Designing a nanobody against a bacterial NifU family protein

The target is a bacterial NifU family protein of the SUF system, which assembles iron-sulfur clusters. The binding site spans helices, strands and connecting loops.

Target sequence, possibly a single domain: MSDINELYKRSIFDHNRNPRNFHAMENASHSCDGYNPLCGDKVHIYVRLDGSDTVEDVSFTGSGCAIFKASASFMTSAIKGMTQVQARETVSKFLDMVTGSSDPEPEDKSMGKLSIFQGVREFPSRVKCATLAWHALTCALDKSTDGEKASSATPDSEARKDVVSTE

Starting nanobody: QVQLVESGGGLVQAGGTLKLSCAASGSTSGINIMAWYRQAPGKQRELVASINRKGVTYYADSVKGRFTISKDNAENTLYLRMNSLKPEDTAVYYCKALTHSGYEAEDYWGQGTQVTVSS

A model of the two together, with the target as the first chain:
Amino acid sequence: MSDINELYKRSIFDHNRNPRNFHAMENASHSCDGYNPLCGDKVHIYVRLDGSDTVEDVSFTGSGCAIFKASASFMTSAIKGMTQVQARETVSKFLDMVTGSSDPEPEDKSMGKLSIFQGVREFPSRVKCATLAWHALTCALDKSTDGEKASSATPDSEARKDVVSTE
Amino acid sequence: QVQLVESGGGLVQAGGTLKLSCAASGSTSGINIMAWYRQAPGKQRELVASINRKGVTYYADSVKGRFTISKDNAENTLYLRMNSLKPEDTAVYYCKALTHSGYEAEDYWGQGTQVTVSS
Repeated sequence: MSDINELYKRSIFDHNRNPRNFHAMENASHSCDGYNPLCGDKVHIYVRLDGSDTVEDVSFTGSGCAIFKASASFMTSAIKGMTQVQARETVSKFLDMVTGSSDPEPEDKSMGKLSIFQGVREFPSRVKCATLAWHALTCALDKSTDGEKASSATPDSEARKDVVSTE
Repeated sequence: QVQLVESGGGLVQAGGTLKLSCAASGSTSGINIMAWYRQAPGKQRELVASINRKGVTYYADSVKGRFTISKDNAENTLYLRMNSLKPEDTAVYYCKALTHSGYEAEDYWGQGTQVTVSS
């Protein structure tokens, strides 16, 4: 429990108290809800993809613990401006980092500010809090297997919502 | 840091044409997307059109076929040519630049330019 934990607390509380991109989005092209049954965290993820399959805007609403809210806040700041491919790659890297699928060094900063979450892998219930928003983002981007046009240039104001739960 | 200055707004009659400009300065090499938004009184700000680094464009349904977004990379200037203007196009138009670096994104906004379309 060292200096990393103290920075982790400050950054977590900042994003919990002052979450970025914390609002609903009426003209989202993709959305999904998520629920963590262990902690009761709830999230609503909104994404607007532009005609180049790039995240032009992303936002979230919901309620839950500090780890969940900070994770959602950091996620929206990270993926805004990425292509869908880049966003999905970032999800994969984040999930690997917090679940221990890869073994980063304690000083590993390869994910920038997101690297503050690597310590949560030691606490299984904290892992689910940290990952809920990222799973909901994947759900939103997946839209549906019903042949959706993911790269459509037209926002769908009646976009179908899906619900995802962390395992 | 990115600074954006819009110009070209004004009063125009329905059916008319107007061209907006947005000059970008500062650290412009990090810009992923540039966009035009608009906000009418009492309404939320809405995306009108966007263009990415590769020149791929997006248009809201309400302006598709009437508006054209373009960018002059040599002069770091974003344009919006608005044809067949309607009274419902009346709004303050804002330029936005989205930068992205190191898993952090930043939105930069201009001051806005008023467009008024009279019937």

All structures and changes in binding here come from computation, not experiment. Numbering runs sequentially along each chain, without an antibody scheme. Each step alters the binder and is compared with the working design, the best so far.

Step 1. Problem: What does methionine in place of His100, in CDR3, do? Solution: It is expected to reduce affinity sharply. Histidine hydrogen-bonds to the backbone of target Ala78 and rests against target Met82. Methionine's side chain cannot donate that bond, which may be why no reliable pose emerges.

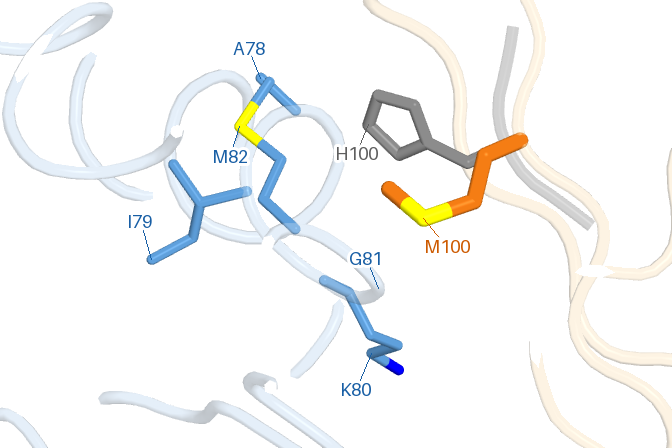
Methionine in place of His100, overlaid on the earlier pose near target Ala78 and Met82, with old side chain gray, new orange and target blue. In every panel, a dashed line is a polar contact in that particular model; a bond that most other predictions lack is treated as absent in the text.

Step 2. Problem: How does glutamate in place of Gly102, in CDR3, fare? Solution: The predicted effect is neutral. Neither residue touches the target consistently. Binder Tyr103 gains a hydrogen bond to target Lys93 without evident benefit, and glycine stays.

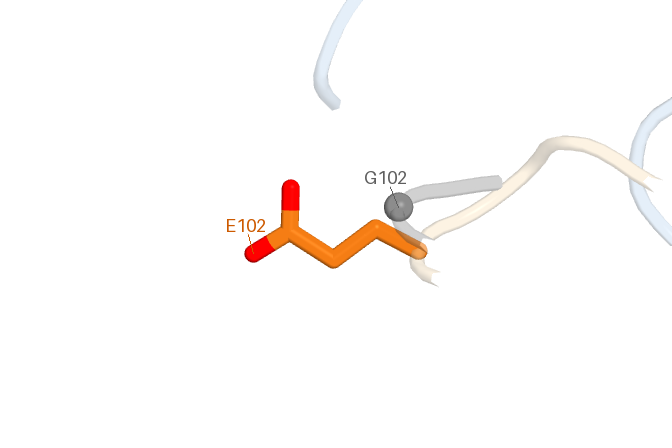
Glutamate in place of Gly102, with no target residue close enough to draw.

Step 3. Problem: What about arginine in place of His100? Solution: The predicted effect is strongly positive, and Arg100 enters the working design. It keeps histidine's contacts, adds a hydrogen bond to the backbone of target Lys80 and lies against target Gly81. Its long, donor-rich side chain plausibly suits this backbone. The gain comes although binder Asn32 and Ile33 lose contacts and binder Asp107 nears the like-charged target Asp57.

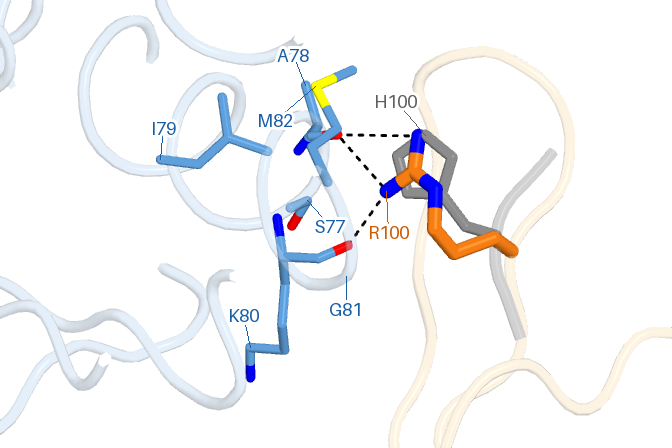
Arginine in place of His100, beside target Ala78, Lys80, Gly81 and Met82.

Step 4. Problem: What follows from histidine in place of Asn32 (CDR1), asparagine in place of Ser50 (CDR2) and isoleucine in place of Arg100? Solution: Predicted affinity falls steeply, with no dependable pose. Binder Asn32 and Ser50 only graze target Gly81 and Asp50, respectively. Isoleucine cannot make arginine's hydrogen bonds, but no single substitution can be blamed.

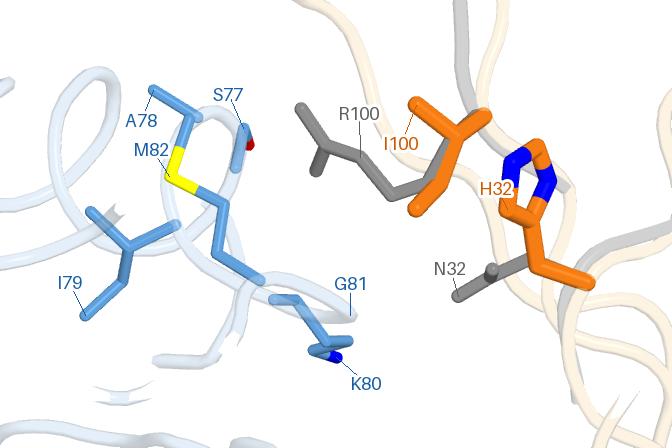
Isoleucine in place of Arg100 and histidine in place of Asn32, overlaid on the earlier pose near target Ser77 to Met82.

Step 5. Problem: How does the binder take alanine in place of Val56 (CDR2) with glutamate in place of both Tyr103 and Asp107 (CDR3)? Solution: The predicted effect is strongly negative, and the pose becomes uncertain. Valine touches target Ser52, aspartate forms a salt bridge with target Lys80, and tyrosine covers target Ala78, Met82, Thr90, Met111 and Leu114. Charge probably suits that largely nonpolar patch poorly, though the three effects are inseparable.

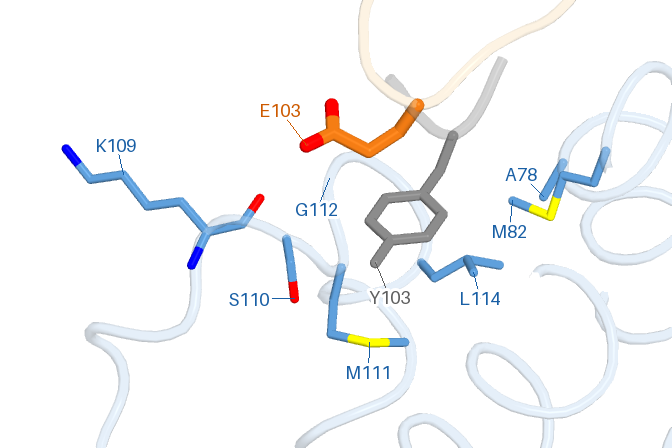
Glutamate in place of Tyr103, near target Ala78, Met82, Met111 and Leu114.

Step 6. Problem: What comes of glycine in place of Asn32, alanine in place of Ser50 and phenylalanine in place of Leu98 (CDR3)? Solution: Together they are expected to reduce affinity greatly, and no trustworthy complex results. Leucine lies against target Lys80, where a rigid ring might not fit, but the two accompanying substitutions could also contribute.

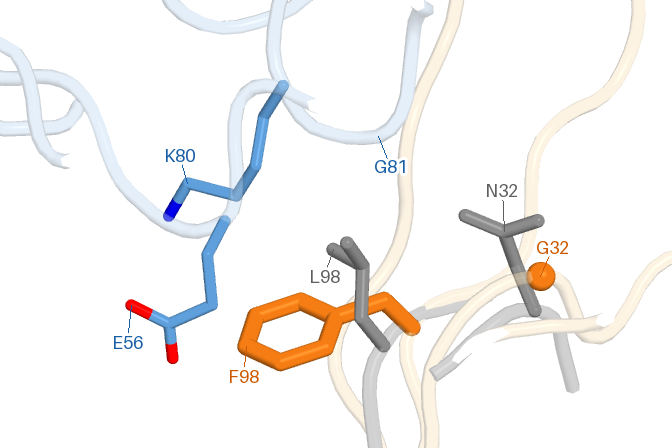
Phenylalanine in place of Leu98 and glycine in place of Asn32, near target Glu56, Lys80 and Gly81.

Step 7. Problem: What happens with tryptophan in place of Ala105, in CDR3? Solution: A large loss of affinity is predicted. Alanine makes a backbone-to-backbone hydrogen bond with target Ser77 and touches target Lys80. So close an approach probably leaves no room for tryptophan, which yields no convincing pose.

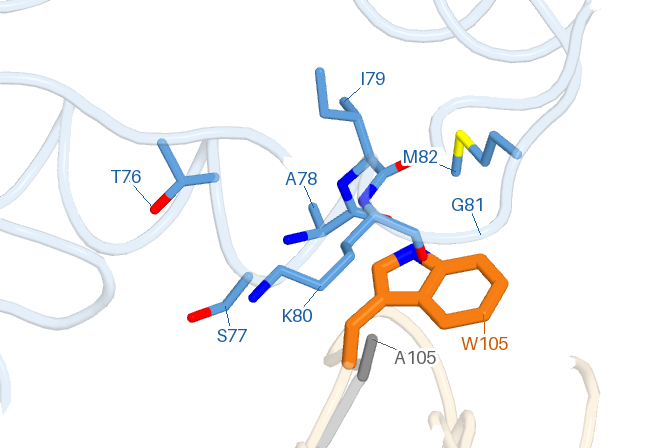
Tryptophan in place of Ala105, overlaid on the earlier pose near target Thr76, Ser77 and Lys80.

Step 8. Problem: What does glutamine in place of Tyr103 do? Solution: The predicted effect is heavily negative. Glutamine touches target Ser110 and hydrogen-bonds to its backbone, but gives up tyrosine's whole patch. A polar contact apparently cannot replace the nonpolar surface that the ring buries.

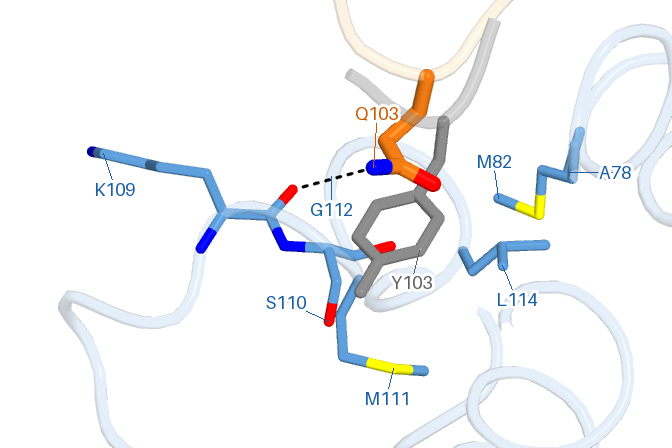
Glutamine in place of Tyr103, near target Met82, Ser110, Met111 and Leu114.

Step 9. Problem: How does serine in place of Ala105 fare? Solution: It is expected to enhance affinity and joins the working design. Serine loses alanine's contact with target Lys80, but keeps the backbone bond to target Ser77 and adds another to that residue's backbone. A hydroxyl seems small enough to fit while supplying a donor.

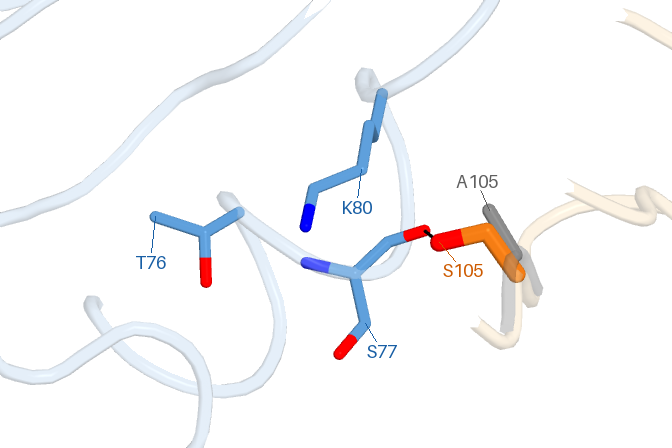
Serine in place of Ala105, beside target Thr76, Ser77 and Lys80.

Step 10. Problem: What about lysine in place of Asn52, in CDR2? Solution: Predicted affinity is essentially unchanged, so asparagine stays. Lysine retains the hydrogen bond to target Ser52, forms a salt bridge with target Asp50 and touches target Thr54. Meanwhile, binder Tyr37 loses its bond to target Arg48 and binder Val56 leaves target Ser52, perhaps cancelling the gains.

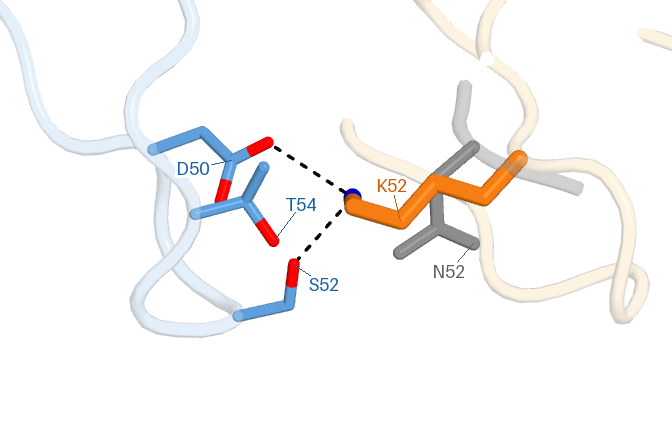
Lysine in place of Asn52, beside target Asp50, Ser52 and Thr54.

Step 11. Problem: What does glutamine in place of Tyr103 do with binder Ser105 present? Solution: Again it is expected to reduce affinity severely. Tyrosine's packing gives way to a hydrogen bond with the backbone of target Ser110, suggesting that the ring matters in both backgrounds.

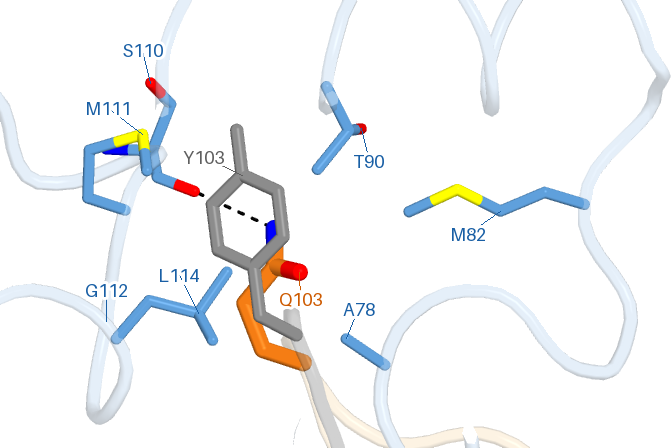
Glutamine in place of Tyr103, near target Met82, Thr90, Ser110 and Leu114.

Step 12. Problem: How does threonine in place of Arg100 compare? Solution: The predicted effect is negligible, and arginine remains. Threonine loses the bonds to the target backbone and merely brushes target Lys80 and Gly81. The contacts do not explain the tie, which cautions against crediting step 3 to hydrogen bonds alone.

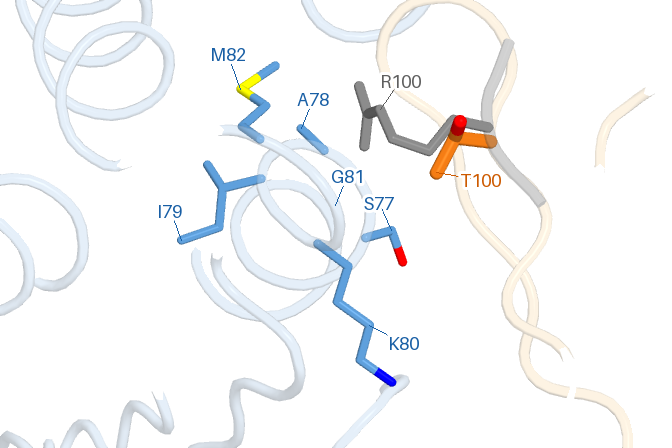
Threonine in place of Arg100, near target Ala78, Lys80, Gly81 and Met82.

Step 13. Problem: What follows in CDR2 from lysine in place of Arg53, alanine in place of Lys54 and asparagine in place of Tyr58? Solution: The predicted effect is positive, and all three are carried forward. Binder positions 53 and 54 make no lasting target contact before or after, while asparagine touches target Asp50 as tyrosine does. The contacts leave the gain unexplained, and it belongs to the group.

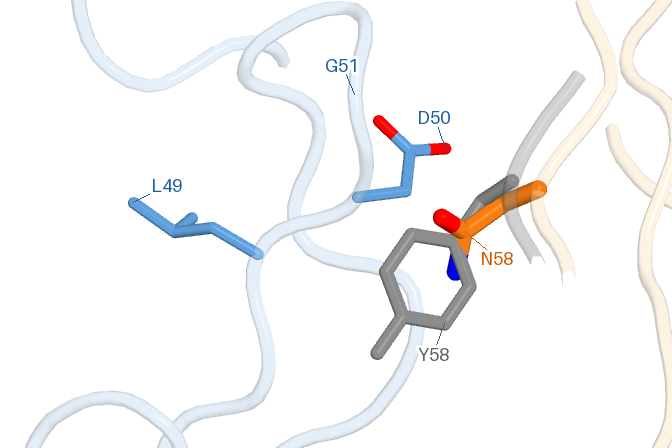
Asparagine in place of Tyr58, beside target Leu49, Asp50 and Gly51.

Step 14. Problem: What happens with glutamate in place of Ser105? Solution: Affinity is expected to drop sharply, and no credible pose remains. Glutamate is larger than serine, and its carboxylate cannot donate a hydrogen bond to the backbone of target Ser77. As with tryptophan, crowding is a likely cause.

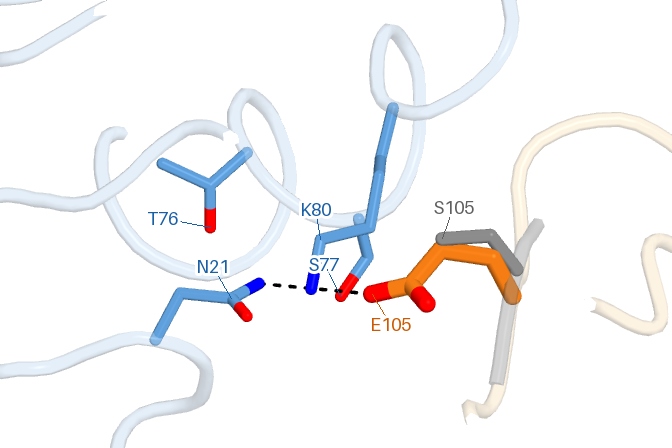
Glutamate in place of Ser105, near target Asn21, Thr76, Ser77 and Lys80.

Step 15. Problem: How does aspartate in place of Tyr103 fare? Solution: The predicted effect is negative. Aspartate bonds to the backbone of target Lys113 but abandons the nonpolar patch, the probable cost. Binder Ser105 gains contact with target Lys80, while binder Leu47 and Val56 lose theirs with target Glu56 and Ser52.

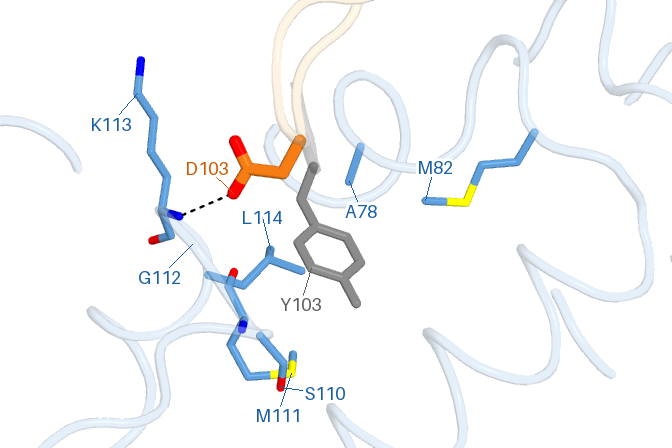
Aspartate in place of Tyr103, near target Met82, Met111, Lys113 and Leu114.

Step 16. Problem: What does serine in place of Val56 do? Solution: It is expected to leave affinity about level, and valine stays. Valine rests against target Ser52, whereas serine scarcely reaches it, so this contact probably contributes little.

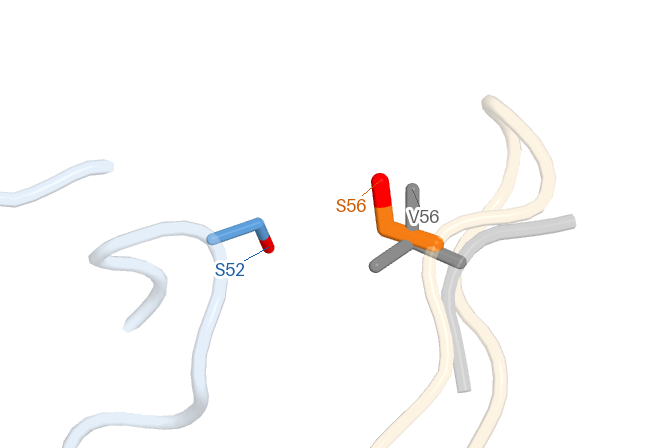
Serine in place of Val56, near target Ser52.

Step 17. Problem: What about arginine in place of Glu104, in CDR3? Solution: It is expected to reduce affinity. Both residues lie against target Lys113, but glutamate's salt bridge becomes a meeting of positive charges. That reversal likely outweighs new hydrogen bonds from binder Asn58 to target Gly51 and binder Ser105 to target Ser77.

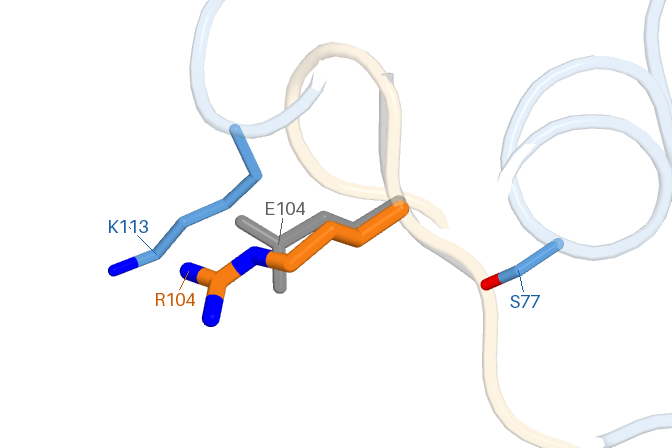
Arginine in place of Glu104, near target Ser77 and Lys113.

The best design is the one from step 13, with new binder residues Lys53, Ala54, Asn58, Arg100 and Ser105. Its interface is modelled with confidence, and its predicted affinity is far above the starting design's.

Final nanobody: QVQLVESGGGLVQAGGTLKLSCAASGSTSGINIMAWYRQAPGKQRELVASINKAGVTNYADSVKGRFTISKDNAENTLYLRMNSLKPEDTAVYYCKALTRSGYESEDYWGQGTQVTVSS

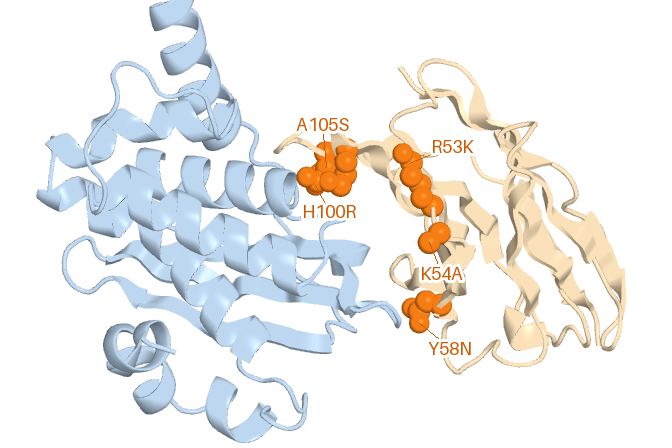
The final complex, with target pale blue, binder pale orange and side chains that differ from the start as orange spheres.

The predictions favor an interface anchored by CDR3: tyrosine at binder position 103 over the target patch around Met82, Met111 and Leu114, an acid at 104 facing target Lys113, and a small residue, preferably serine, at 105 against target Ser77. Binder position 100 favors arginine beside target Ala78 to Met82, though threonine does about as well.

The modelled interface also keeps salt bridges from binder Lys96 to target Glu56 and binder Asp107 to target Lys80, neither tested alone. Binder positions 52, 56 and 102 tolerate the single substitutions tried. The predictions argue against methionine at 100, trading the ring at 103 for a polar or acidic side chain, positive charge at 104 and anything large at 105.